# A minibinder for a DUF4160 domain-containing protein from Pseudomonadota

Target: MPTLLKIKGYRFYFHSNELGEPPHVHVDKDGRSAKFWLESVTVARNHHLTSLELREIGRIISSHRIDFIGRWHEHFDSH

Starting binder: QEDELDILIDILEAIQDPLPRLSYRLRRRGDRATAAIIQRQIREIQRILEEAIERADRAARRRRAAARQ

Folding the sequences together gives this model.
Amino acid sequence: MPTLLKIKGYRFYFHSNELGEPPHVHVDKDGRSAKFWLESVTVARNHHLTSLELREIGRIISSHRIDFIGRWHEHFDSH
Amino acid sequence: QEDELDILIDILEAIQDPLPRLSYRLRRRGDRATAAIIQRQIREIQRILEEAIERADRAARRRRAAARQ
């Protein structure tokens, strides 16, 4: 699973791609985790991250959105 | 009132995963108009959910404070 970014104790990475999923990123910190949709920068699932942490993660993702989406397609799309 | 807020939270949390998936599937199948309708609402839905959670948290704190007298 490629790590995209480590910042402020968060690790952003790609997990497996389920068939037909839109671009998304996983984030973890201290055994807690979430999944975010990259196109909307919205929470898909949350496993114990706080509301404040989710908002901070959203801001970080927004700052890297174009890069993360580009790397998603490089990683999962075939030619 | 409190029940209604909890119901709203449950509904909005339940659609956070499937709604963007559905929008994406529609777009890939060529129904871009329906997909766009859904996509435009996804961020607003999260905003509503965040507000509902904050309201529920405030109400719970008020009840605990009142119980302590």

Every structure and binding outcome described here was predicted by computation, not measured.

## Contacts around target Trp37 and Ser40

Trial 1 introduced E13I, Q16I and P20V, and predicted affinity fell sharply. In the binder's first helix, Ile13 gained packing on target Val43 and Ala44, and Val20 lay on target Trp37 as proline had. Ile16, however, lost the hydrogen bonds that Gln16 had made to target Trp37 and Val43. The binder shifted, and its Asp17 lost a salt bridge to target Arg45.

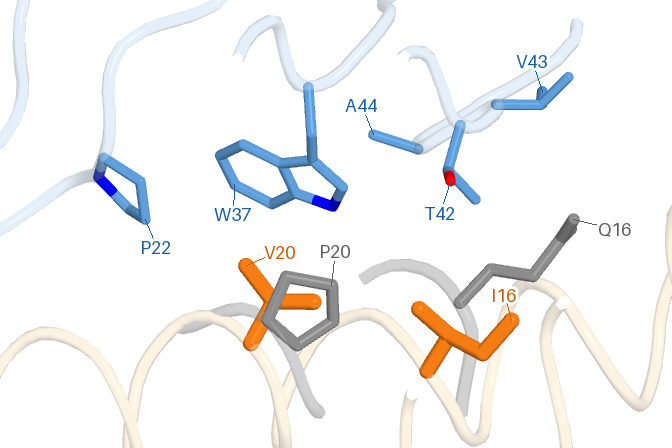
Q16I and P20V near target Trp37, Thr42 and Val43, with old side chains gray, new ones orange and target residues blue. The close-ups each come from a single predicted structure, whose polar contacts are dashed; a bond that most other predictions lack is treated as absent in the text.

In trial 2, D10E, L22R, R43S and D57E made the binder far inferior to the incumbent in predicted binding. No reliable pose emerged. Of the replaced residues, only Arg43, on the second helix, had steadily touched the target, hydrogen-bonding to the backbone of Ser40. Serine may have been too short to do so.

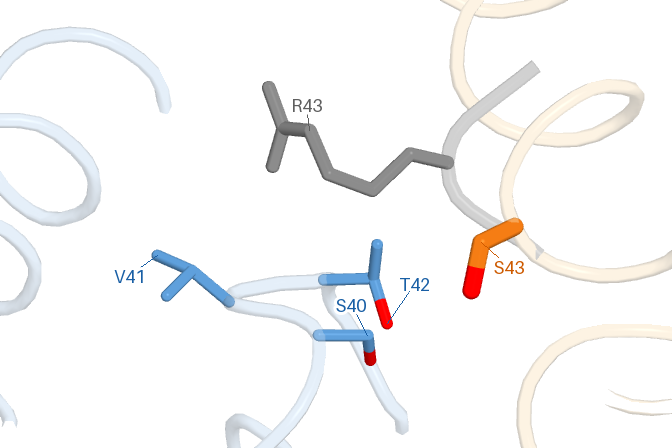
R43S beside target Ser40, Val41 and Thr42.

Trial 3 applied Q16I, Y24W and R47A, yielding a much looser predicted binder that could not be placed with confidence. Binder Tyr24 had rested on the target's Gly20–Pro22 loop, while Arg47 had no steady partner. Removing the hydrogen bonds of Gln16 was again a possible cause.

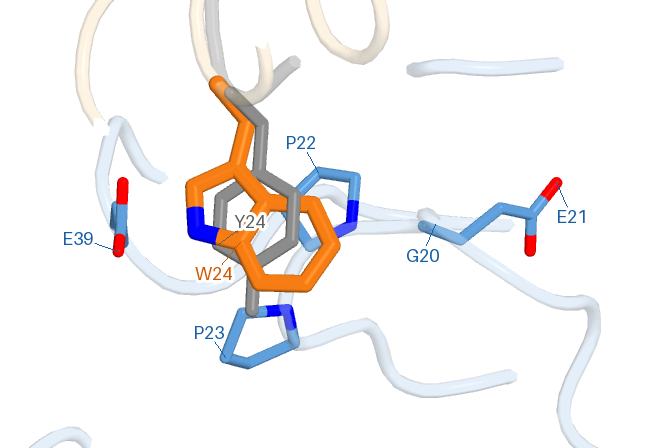
Y24W beside target Glu21, Pro22 and Pro23.

With R21E, Q39Y and R43L in trial 4, expected affinity was far lower, and the pose was uncertain. Binder Arg21 had formed salt bridges with target Glu18 and Glu21, so a glutamate there would plausibly be repelled. Leucine also could not reproduce the side-chain hydrogen bonding of Arg43.

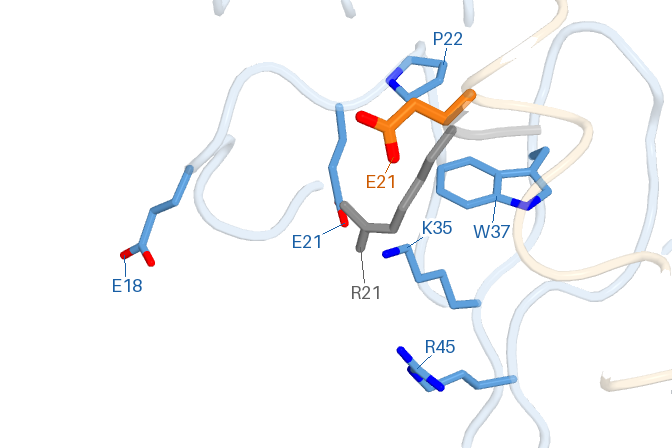
R21E among target Glu18, Glu21, Lys35 and Arg45.

Trial 5 tested Q39H, which left the binder on par with the incumbent in predicted binding. Histidine packed against target Glu39 and Ser40, which glutamine had only grazed, but the added contact brought no clear benefit and the mutation was not kept.

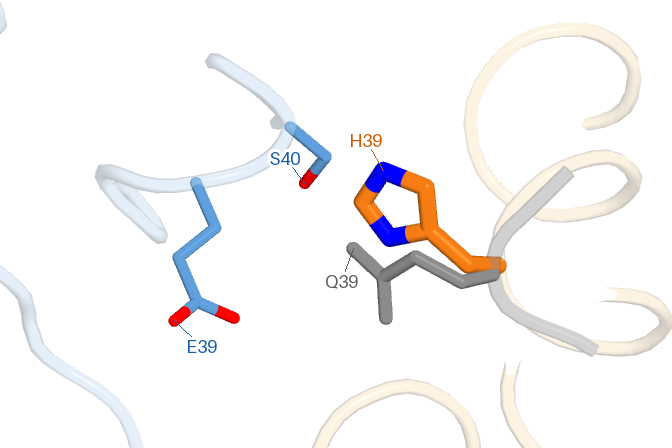
Q39H beside target Glu39 and Ser40.

R43Y, in trial 6, yielded a far looser binder in the model. Tyrosine still lay against target Ser40 but made no hydrogen bond to its backbone. Binder Gln16 also lost hold of target Val43, and binder Arg21 of target Glu18. This single mutation suggested that the arginine helped position the whole binder.

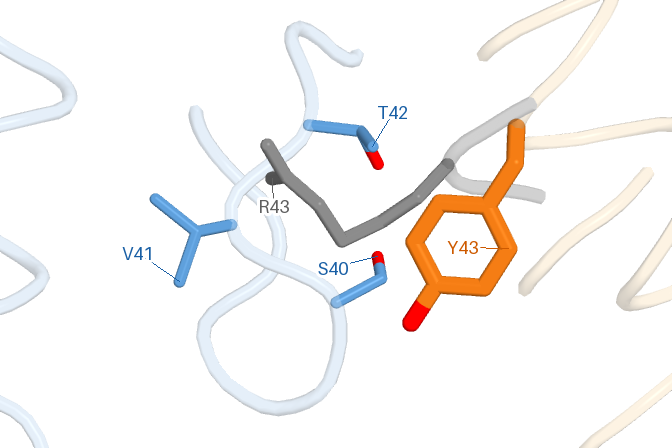
R43Y beside target Ser40, Val41 and Thr42.

## The target's Leu54 helix and Pro22 loop

Once Q16I, P20V, E50M and I53Y were in place in trial 7, predicted affinity was higher, and this variant became the incumbent. On the second helix, Met50 packed on target Leu54 and Arg55, where glutamate had only brushed Arg55. Tyr53 reached target Val43, Asn46, Ser51 and Leu54, whereas isoleucine had made no steady contact. Val20 added target Pro22 to its contact with Trp37, while Ile16 touched the target only lightly.

Q16I and P20V had also appeared in the unfavorable trial 1. The new packing along the second helix therefore probably made the difference, although neither Met50 nor Tyr53 was tested alone.

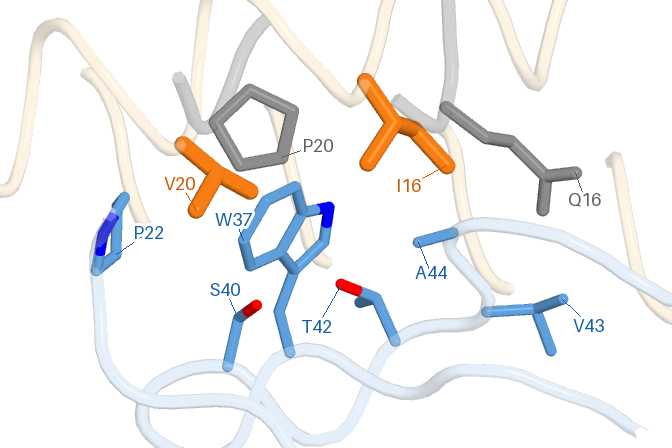
Q16I and P20V near target Pro22, Trp37, Thr42 and Val43.

In trial 8, Y24W alone left predicted binding about level with the incumbent and was not retained. Tryptophan covered target Pro22 and Pro23 as tyrosine had, though it lost contact with target Glu39. Either flat ring apparently suited the prolines.

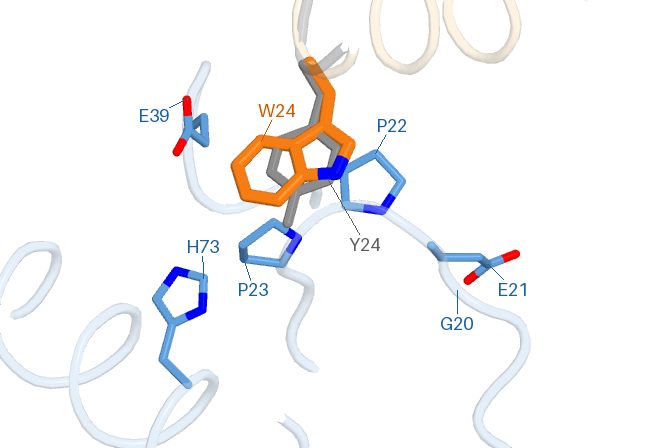
Y24W beside target Pro22, Pro23 and Glu39.

Trial 9 combined Y24F, Q46E and M50V, yielding a much looser predicted binder with no dependable pose. Binder Gln46 had hydrogen-bonded to the backbone of target Val43, and glutamate lacks its donor amide. Valine was also perhaps too short to replace Met50 against target Leu54 and Arg55.

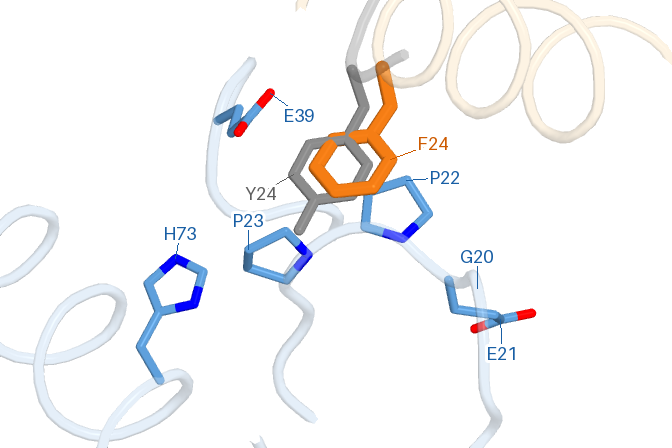
Y24F beside target Pro22, Pro23 and Glu39.

With E51K, Y53E and D57I in trial 10, computed affinity dropped steeply and the binder's placement became unreliable. The mutations put a positive charge near target Arg55, swapped the broadly packed Tyr53 ring for an acid, and removed the carboxylate with which binder Asp57 had hydrogen-bonded to target Ser51. Any of these could have contributed.

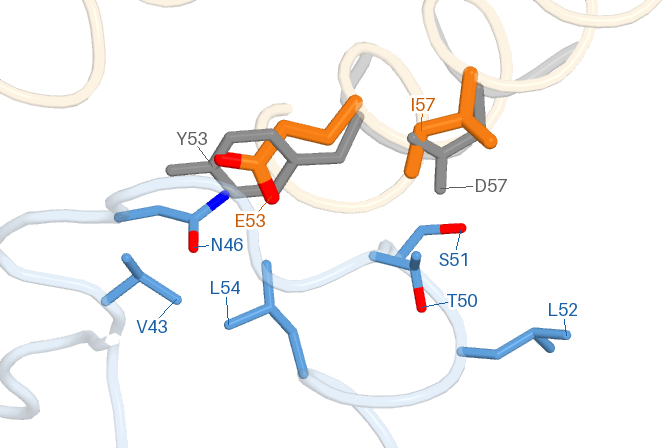
Y53E and D57I, laid onto the earlier design's pose, near target Asn46, Thr50, Ser51 and Leu54.

In trial 11, V20F, Y24F and R27K made the binder far inferior to the incumbent in predicted binding. Yet Phe20 still packed on target Pro22 and Trp37, Phe24 stayed on the prolines while losing target Glu39, and Lys27 preserved the arginine's salt bridge to Glu39. Packing elsewhere thinned, including that of binder Ile42 on target Thr42, but the contacts did not explain so large a decline.

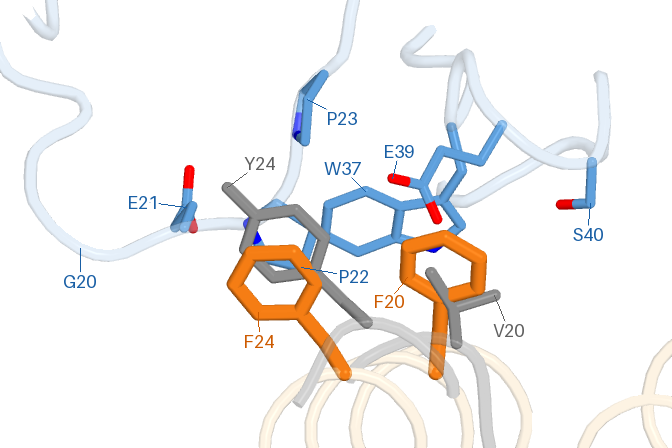
V20F and Y24F near target Pro22, Pro23, Trp37 and Glu39.

Trial 12 applied R21H, Y24F, R27Q and D57A, again yielding a much looser predicted binder. Phe24 remained on the proline loop, but His21 lost the salt bridge to target Glu21, Gln27 lost the one to target Glu39, and Ala57 let go of target Thr50 and Ser51. Losing these polar anchors together was the likely cost.

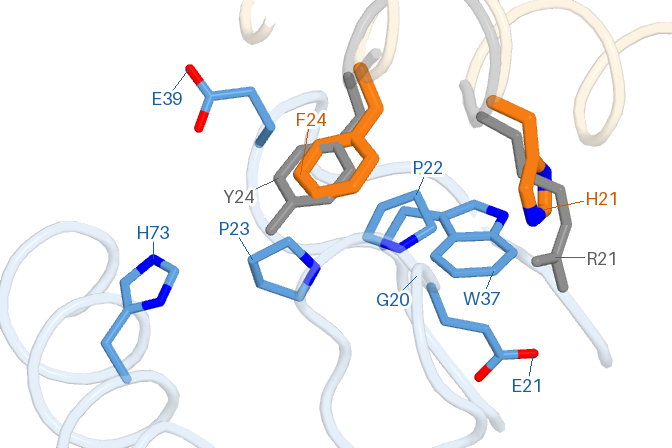
R21H and Y24F near target Glu21, Pro22, Pro23 and Trp37.

## The edges of the target's Val41–Ala44 strand

Once E13I, P18R and Y24W were introduced in trial 13, predicted affinity rose, and the variant became the incumbent. Ile13, like the glutamate before it, only skimmed the target near Ala44, and Arg18 had no steady contact. Trp24 lay on the prolines as in trial 8, where it had been neutral. Binder Leu49 took over from Tyr53 in packing on target Val43. These small changes offered no clear explanation for the gain.

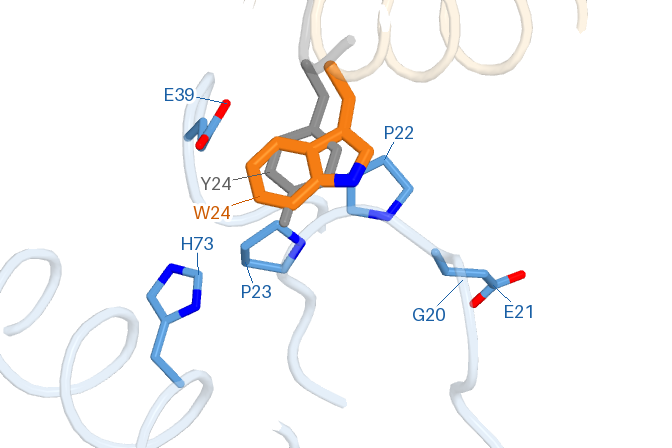
Y24W beside target Pro22, Pro23, Glu39 and His73.

In trial 14, I16M, Q46E and E54Q made the binder inferior to the incumbent in predicted binding. Met16 packed on target Thr42, and binder Ile13 settled onto target Val43 and Ala44. However, Glu46 lost the hydrogen bond to the Val43 backbone, Gln54 lost the salt bridge to target Arg55, and binder Ile42 and Leu49 lost their packing. The new nonpolar contacts apparently did not repay these losses.

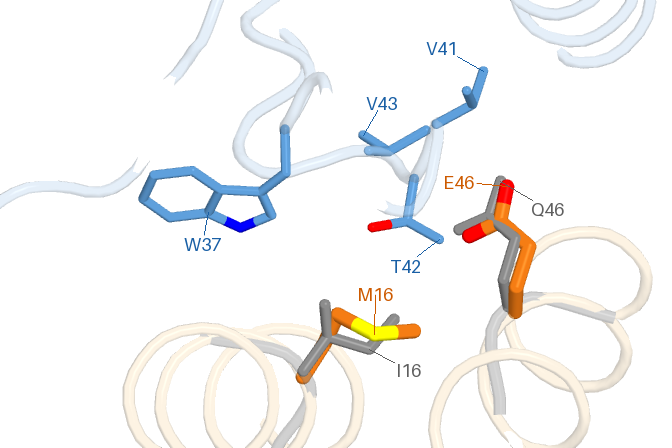
I16M and Q46E near target Trp37, Thr42 and Val43.

Trial 15 applied I42L, R43K and M50F, yielding a predicted binder roughly equivalent to the incumbent, which stayed in place. Binder residue 42 moved from target Thr42 to Ser40, and Phe50 kept target Leu54 and Arg55 while trading Ser51 for Val43. Binder Arg43 had no steady contact in this incumbent, which may explain why lysine was tolerated.

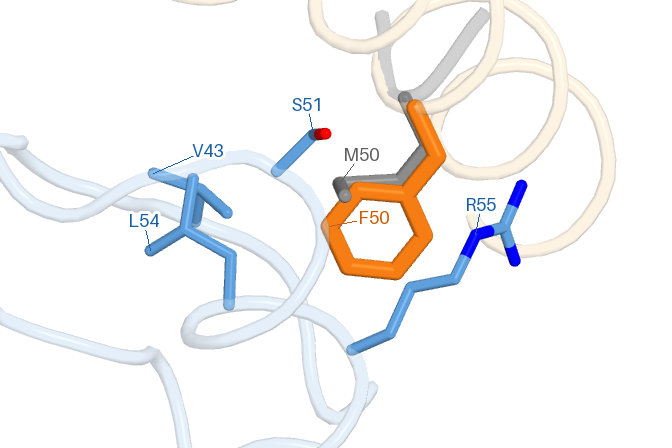
M50F beside target Val43, Ser51, Leu54 and Arg55.

With Q39F in trial 16, predicted affinity was higher, and the mutation was kept. Phenylalanine packed on target Glu39 and Ser40, which glutamine had barely reached, and binder Arg43 now hydrogen-bonded to the backbone of target Ser40 and Val41. Histidine had made the same packing contacts in an earlier background without benefit, so the gain may have depended on steadying Arg43 as well.

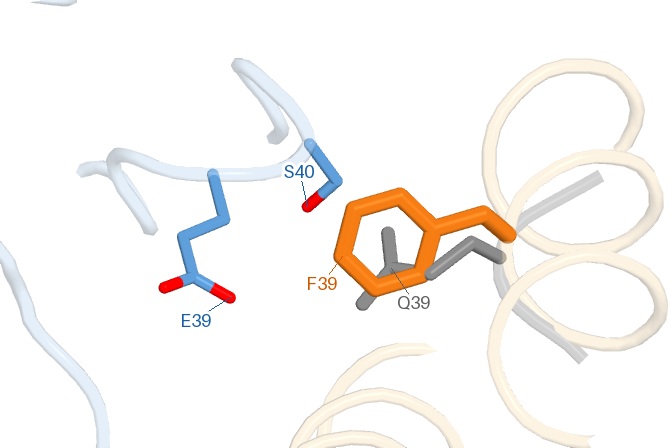
Q39F beside target Glu39 and Ser40.

## What the predictions favor

The best design carried the mutations of trials 7, 13 and 16. Its interface was modelled with confidence, and its predicted binding was far better than that of the starting binder.

Final binder: QEDELDILIDILIAIIDRLVRLSWRLRRRGDRATAAIIFRQIREIQRILMEAYERADRAARRRRAAARQ

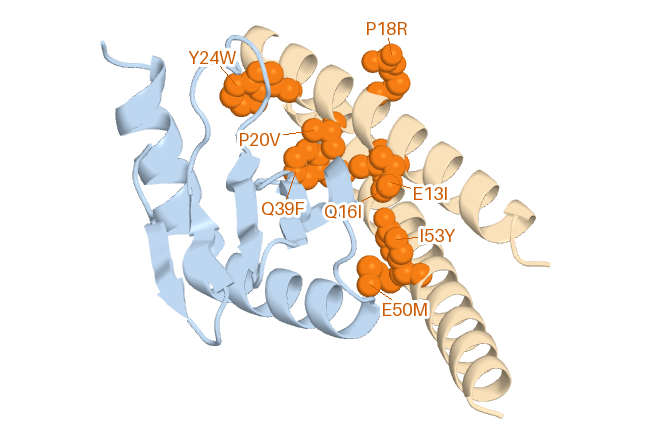
The whole final complex, with the target pale blue, the binder pale orange and side chains that differ from the start as orange spheres.

On the binder's first helix, the predictions favored valine at 20 against target Pro22 and Trp37, and tryptophan or tyrosine at 24 over the target prolines. Arginines at 21 and 27 paired with target Glu21 and Glu39.

On the second helix, they favored Phe39 against the target's Glu39–Ser40 loop, with Ile42 and Leu49 packing on target Thr42 and Val43. Arg43 and Gln46 supplied hydrogen bonds to the target backbone from Ser40 to Val43. Large side chains, methionine or perhaps phenylalanine at 50 and tyrosine at 53, covered target Leu54, while the acids Glu54 and Asp57 engaged target Arg55 and Ser51.

The clearest mutation to avoid was R43Y, which was tested alone. Acids at binder positions 21, 46 or 53, phenylalanine at 24 and nonpolar residues at 57 appeared only in unfavorable combinations, so their individual costs remained uncertain. Overall, the predictions favored extending packing along both helices while preserving the salt bridges and hydrogen bonds that flanked it.